Client: The target is a CPXCG motif-containing cysteine-rich protein from the Bacteroidota/Chlorobiota group.

Target sequence: MNEREICRVCGYISDIPIWDDFGDAIIDEDCSCCGVQWGVQDTSLEEIRRRRSIWLENGGGWVWPAIEPEDWDPTEQLVNIPKKFR

Starting minibinder sequence: NPILSLEEIEEKAEEIVKEAEEAVDKGVDAFKEIMKEILKLRSRAPEEAKPVIKELASAAKRYLKLYKIKKAAQ

Predicted structure:
Amino acid sequence: MNEREICRVCGYISDIPIWDDFGDAIIDEDCSCCGVQWGVQDTSLEEIRRRRSIWLENGGGWVWPAIEPEDWDPTEQLVNIPKKFR
Amino acid sequence: NPILSLEEIEEKAEEIVKEAEEAVDKGVDAFKEIMKEILKLRSRAPEEAKPVIKELASAAKRYLKLYKIKKAAQ
């Protein structure tokens, strides 16, 4: 259940489901943190890892900085990513 | 649950979008309940209505983002 609310690229917790029970995207939106388009740019482990590398290389920041939590750290957020998408 | 027609899905989706707009003044828990409603509706949607459900969920996500931006500005 928690896994369904997690961006597979950066570990952002969207607070609402992104994925259905079959692992298919139910939302066509960009992650507020890393900017990946869910269900489009994260459909294979190879793309997930490529997008993650780009995001981290660019500093691991937020597309929407206004909603960045206090004391936030990208390394800690990455721990949220389910093992199968690391 | 019986599968709904596309028209029935569209009608219910319009109702839920209005609920999502109103949830901007309520908070994250209201959006979680809205997503439960959307998933229930999705389980009753024919394949031709799946794009309508996806757009509905996307709209709810956009309203949740608006809520978070408004809250951060307070």

Consultant: All structures and binding effects discussed here are inferred by computation, not observed.

Client: The first step makes Lys68Arg and Ile69Val in the binder's third helix. Lys68 hydrogen-bonds to target Tyr12, forms a salt bridge with Asp15 and touches Ile67, while Ile69 rests against target Trp64 and Ile67. How does the variant compare with the start?

Consultant: It is predicted to bind far worse, with no reliable pose. Arginine's broader tip may fit the lysine site poorly, or valine may be too short. The starting design remains the template, the best so far on which each step builds.

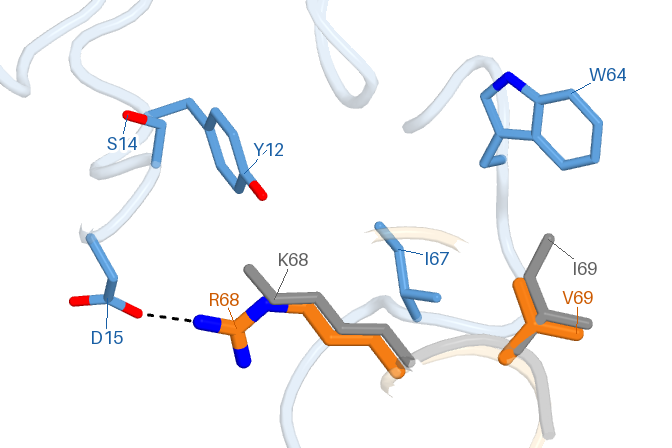
Lys68Arg and Ile69Val near target Tyr12, Asp15, Trp64 and Ile67, with old side chains gray, new ones orange and target residues blue. These views use one predicted model apiece and draw its polar contacts as dashes; the text counts only contacts that most of the models share.

Client: Binder Val28, in the second helix, touches target Asp15, and Lys54, in the third, lies along target Ile26, Ile27 and Asp28. What do Val28Ile and Lys54Arg do to affinity?

Consultant: Predicted affinity falls sharply, and the binder cannot be placed with confidence. Both substitutions keep the chemistry but add bulk, so crowding at either site is plausible.

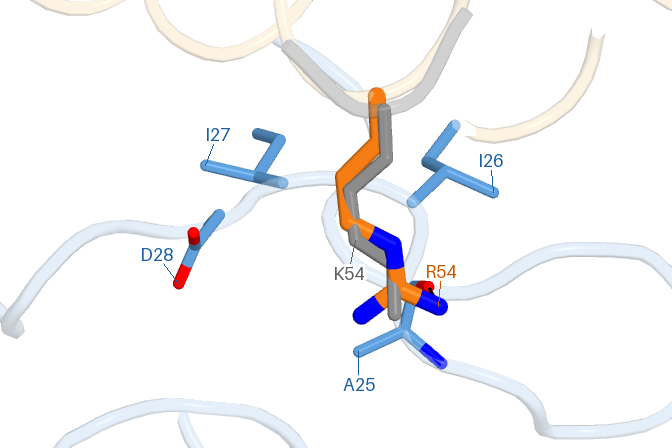
Lys54Arg beside target Ile26, Ile27 and Asp28.

Client: Would Leu64Tyr with Lys65Val disrupt binding? Binder Leu64 sits against target Ile16, and Lys65 against target Trp64.

Consultant: Yes, severely, in the prediction. Tyr64 hydrogen-bonds to target Asp15, and Val65 only grazes target Ser32. Binder Val28 and Lys68 lose Asp15, and Lys68 also loses Tyr12. The new bond probably comes at the expense of better contacts.

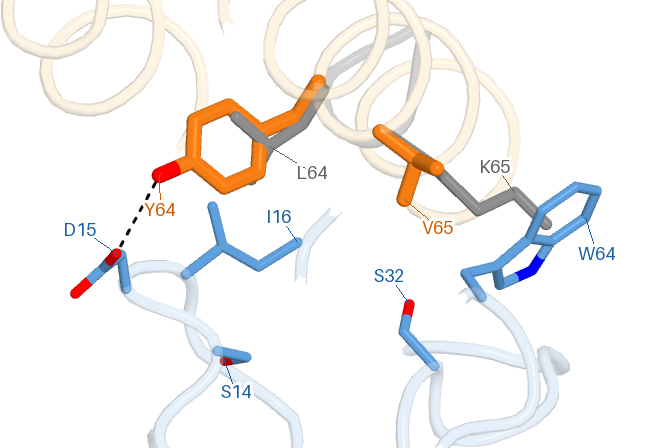
Leu64Tyr and Lys65Val near target Asp15, Ile16, Ser32 and Trp64.

Client: Binder Phe31 only brushes target Ile16, while Lys68 has its polar links to target Tyr12 and Asp15. True or false: Phe31Ile with Lys68Tyr favors binding.

Consultant: False; the pair is expected to disfavor it strongly, and no dependable pose emerges. Tyrosine cannot supply the salt bridge, though losing the ring at 31 may also matter.

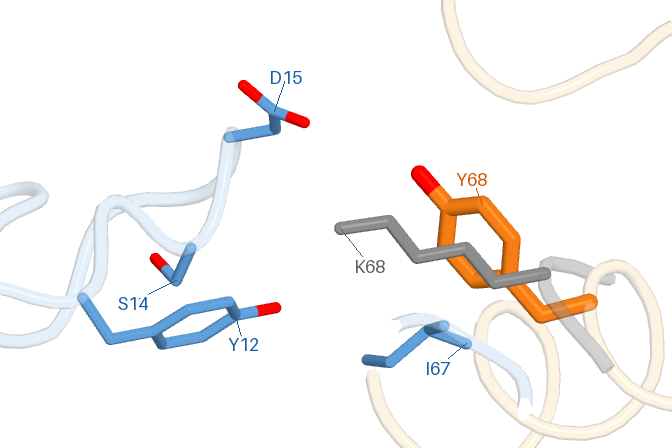
Lys68Tyr near target Tyr12, Asp15 and Ile67.

Client: Next come Pro51Glu and Lys61Leu, both in the third helix. Binder Pro51 has no stable target contact, and Lys61 lies among target Ile16, Ile27, Glu29 and Trp38. How does this compare with the template?

Consultant: It is predicted to bind better and becomes the template. Leu61 keeps all four neighbors, and Glu51 makes no lasting contact. Binder Lys54 lets go of target Ile26, and Lys65 and Ile69 of target Trp64. Leucine may suit this largely hydrophobic pocket, but replacing proline could also steady the helix, so neither gets sole credit.

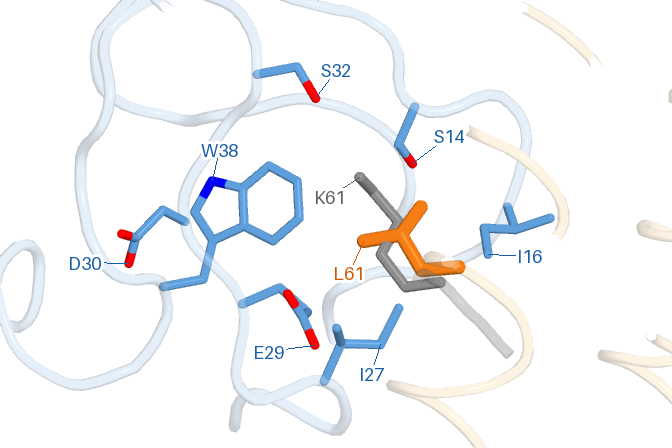
Lys61Leu among target Ile16, Ile27, Glu29 and Trp38.

Client: In this template, Arg42 of the second helix forms a salt bridge with target Asp20 and leans on Ile26. Phe31 still skims target Ile16. How does affinity respond to Phe31Thr and Arg42Tyr?

Consultant: Predicted affinity drops steeply, leaving the pose uncertain. Tyrosine removes the charge facing target Asp20, and a small polar residue at 31 may weaken the binder's own packing.

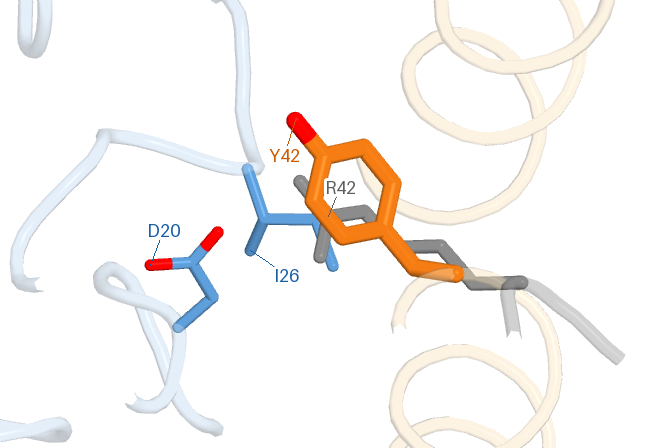
Arg42Tyr beside target Asp20 and Ile26.

Client: Binder Lys32 now has a salt bridge to target Glu5 and a hydrogen bond to the Asp15 backbone. Would Lys32Asp disrupt binding, together with Arg42Tyr at the Asp20 contact?

Consultant: Yes, the modelled disruption is large, with no trustworthy pose. Two positive partners for target acids disappear, and Asp32 probably adds repulsion.

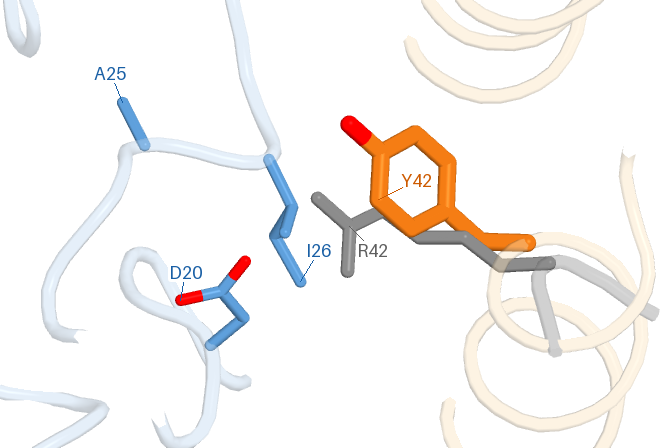
Arg42Tyr near target Asp20 and Ile26, with the variant overlaid on the template's pose.

Client: Binder Met35, in the second helix, covers target Ile16 and Pro17, and Leu64 also meets Ile16. True or false: Met35Phe with Leu64Phe favors binding.

Consultant: False; predicted binding is much weaker. Both rings keep those partners, and Phe64 adds target Asp15. Some contacts appear elsewhere, including binder Leu39 with target Pro17, but Val28 and Lys32 lose Asp15, and Lys32 loses Glu5. The added bulk may nudge that end of the second helix away.

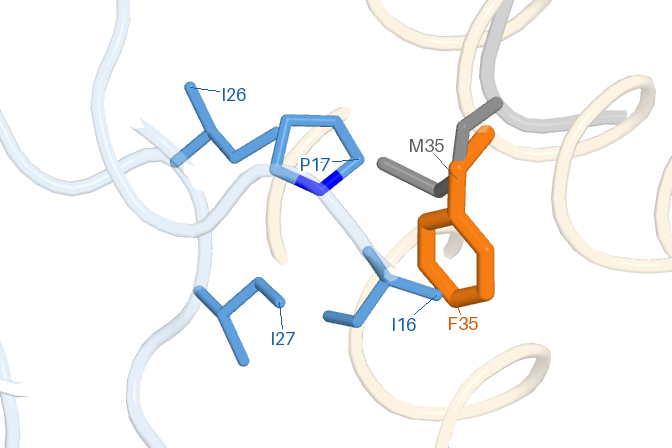
Met35Phe near target Ile16, Pro17, Ile26 and Ile27.

Client: Binder Val28 and Lys32 both contact target Asp15, with Lys32 also reaching Glu5. How does a variant carrying Val28Ala and Lys32Tyr compare?

Consultant: It is expected to bind far worse than the template and has no convincing pose. Alanine offers less surface and tyrosine no positive charge, so either could loosen the hold on this acidic patch.

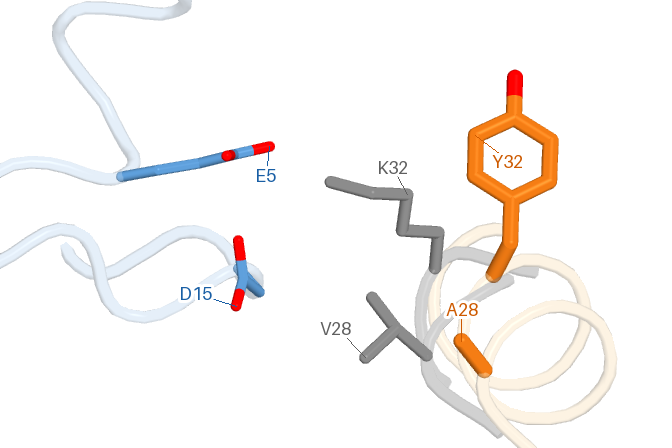
Val28Ala and Lys32Tyr near target Glu5 and Asp15.

Client: Describe the effect of Lys32Asp with Leu64Lys, which replace the binder's partner for target Glu5 and one of its contacts with target Ile16.

Consultant: Predicted affinity plunges, and the placement is unreliable. An acid facing target Glu5 and a charge against hydrophobic Ile16 are both plausible causes.

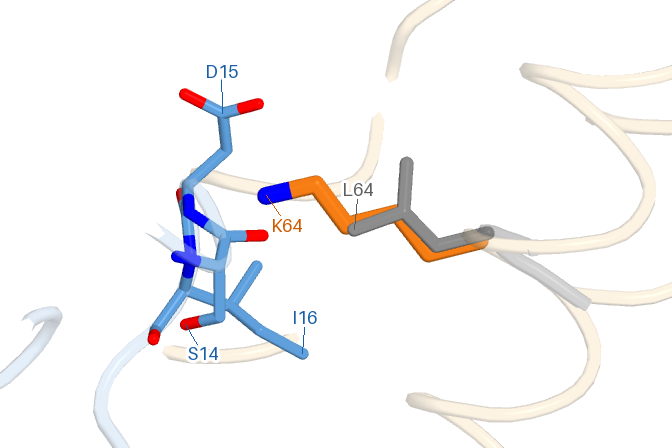
Leu64Lys near target Ser14, Asp15 and Ile16, with the variant overlaid on the template's pose.

Client: Would Arg42Phe alone disrupt binding? The binder's arginine pairs with target Asp20 and touches Ile26.

Consultant: Yes, heavily, according to the prediction, which settles on no clear pose. This isolates position 42, and suggests that a hydrophobic ring cannot make up for the salt bridge.

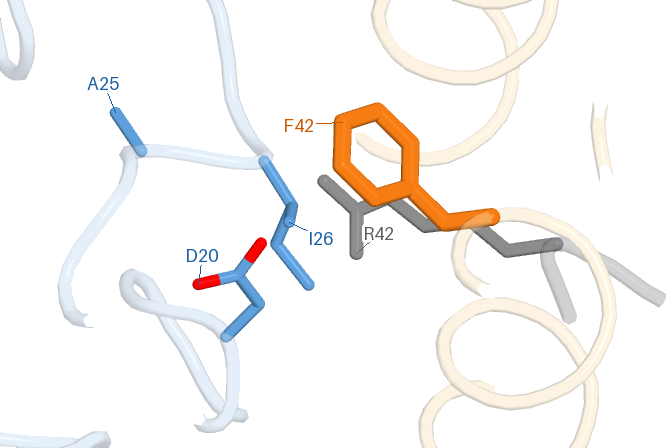
Arg42Phe beside target Asp20, Ala25 and Ile26.

Client: Binder Leu61 occupies the pocket of target Ile16, Ile27, Glu29 and Trp38, with Leu64 alongside on Ile16. True or false: Leu61Glu with Leu64Met favors binding.

Consultant: False; predicted binding is about the same, so the template stays. Both residues keep their partners, although Glu61 brings a like charge close to target Glu29. The contacts don't explain why that is tolerated; Met64 might offset a cost.

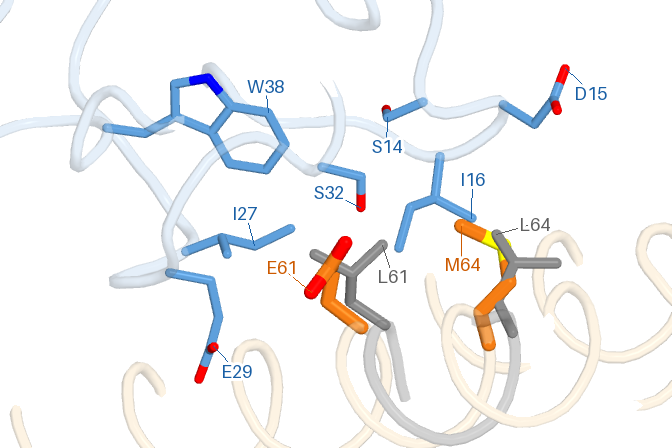
Leu61Glu and Leu64Met near target Ile16, Ile27, Glu29 and Trp38.

Client: Arg42Lys changes the binder residue bridging to target Asp20 and resting on Ile26. How does it compare with the template?

Consultant: It is predicted to bind worse, though the loss is smaller than with phenylalanine. Lys42 keeps the salt bridge and the Ile26 contact but no longer packs against Asp20. Charge seems to do part of the job, with arginine's broad, flat tip adding a closer fit.

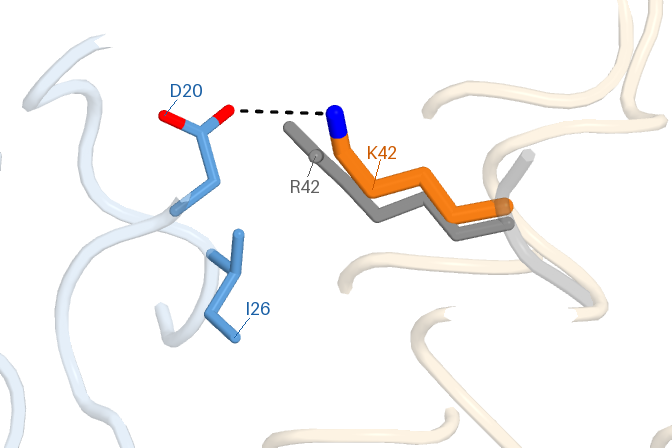
Arg42Lys beside target Asp20 and Ile26.

Client: Binder Arg62, in the third helix, lies against target Glu29 and forms a salt bridge with it. What does Arg62Met do to affinity?

Consultant: Predicted affinity falls. Met62 finds no steady partner. Binder Ser58 shifts its hydrogen bond from the target's Asp28 backbone to Glu29, while Lys54 loses Asp28 and Arg42 loses Ile26. The salt bridge probably helps hold this target loop in register.

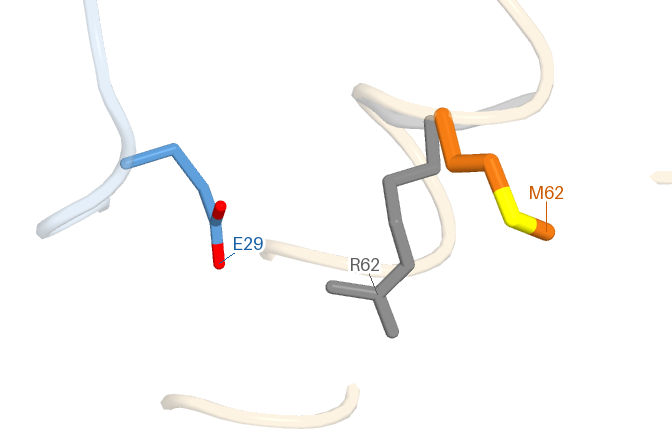
Arg62Met near target Glu29.

Client: Would Leu61Val with Arg62His disrupt binding? They replace the binder's pocket residue and its salt bridge to target Glu29.

Consultant: Yes, a large loss is predicted. Val61 no longer reaches target Trp38, and His62 makes no stable contact. Binder Ala57 gains target Ile27 and Ile69 regains Trp64, but Lys32 loses both polar links. Valine is probably too short, and histidine, mostly uncharged, a poor partner for glutamate.

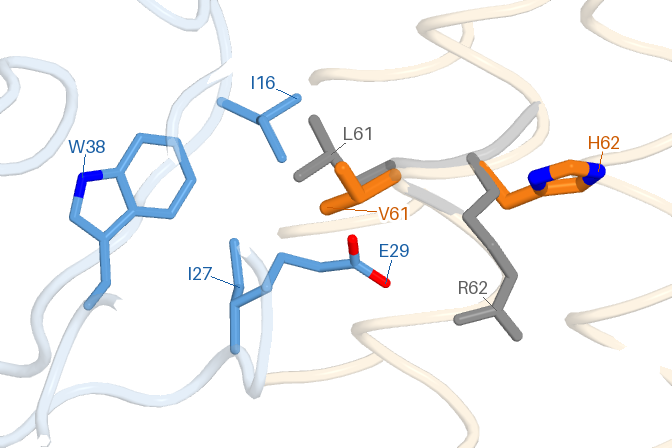
Leu61Val and Arg62His near target Ile16, Ile27, Glu29 and Trp38.

Client: True or false: Lys32Pro, at the binder's link to target Glu5 and the Asp15 backbone, favors binding.

Consultant: False; it is predicted to disfavor binding strongly, with no credible pose. Proline can make neither link and may also distort the helix, so this doesn't isolate the value of the charge.

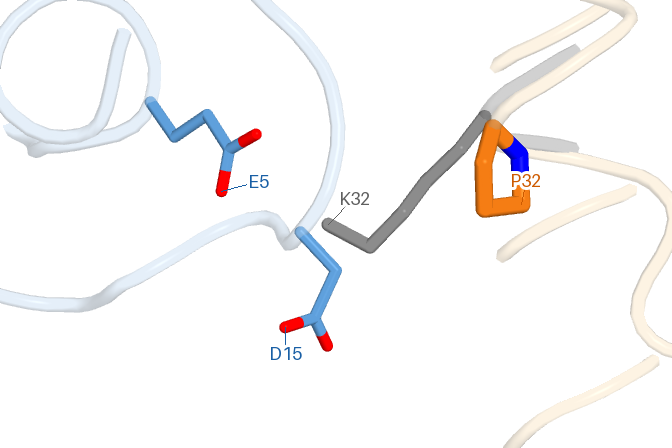
Lys32Pro near target Glu5 and Asp15, with the variant overlaid on the template's pose.

Client: Binder Leu61 contacts target Ile16, Ile27, Glu29 and Trp38. How does Leu61Phe compare with the template?

Consultant: It is predicted to bind better and is carried forward. Phe61 keeps all four neighbors. Binder Lys54 and Ala57 pick up target Ile26 as Arg42 releases it, and Lys65 returns to target Trp64. The ring likely fills the pocket more completely.

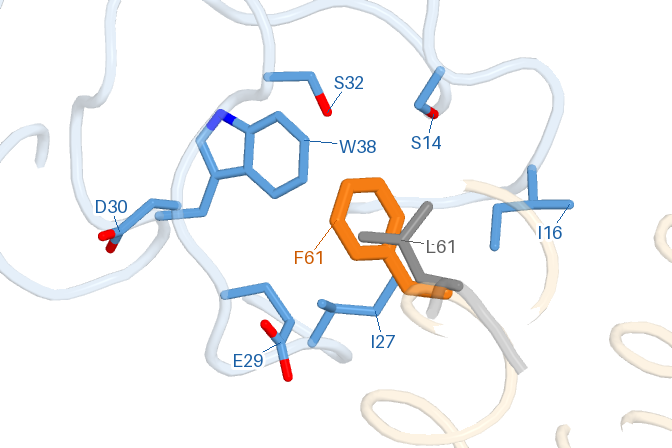
Leu61Phe among target Ile16, Ile27, Glu29 and Trp38.

Client: Which design is best overall?

Consultant: That last one, which differs from the start by Pro51Glu and Lys61Phe. It is predicted to bind far better than the start, with a confidently modelled interface.

Final sequence: NPILSLEEIEEKAEEIVKEAEEAVDKGVDAFKEIMKEILKLRSRAPEEAKEVIKELASAAFRYLKLYKIKKAAQ

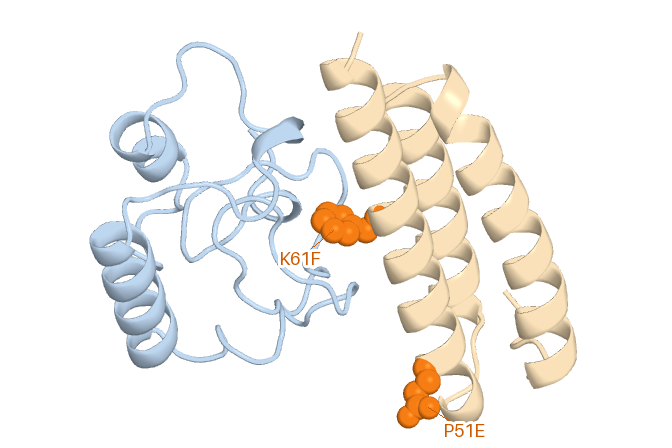
The final complex, with the target pale blue, the binder pale orange and side chains that differ from the start as orange spheres.

Client: What does this target want from a binder?

Consultant: The predictions favor a hydrophobic center ringed by positive charges. Binder position 61 does best with phenylalanine, against target Ile16, Ile27 and Trp38. Binder Met35 and Leu64 cover target Ile16, with methionine apparently acceptable at 64, while Lys65 and Ile69 meet target Trp64 and Ile67.

Around them, the predictions favor binder Arg42 for target Asp20, Arg62 for Glu29, Lys32 for Glu5 and Lys68 for Asp15. Single substitutions support the two arginines most directly; the case for Lys68 rests on paired changes.

They argue against losing those charges, putting proline at 32, or substituting even lysine at 42. Rings at 35 and 64 and valine at 61 also look unfavorable, though each appears only alongside another substitution.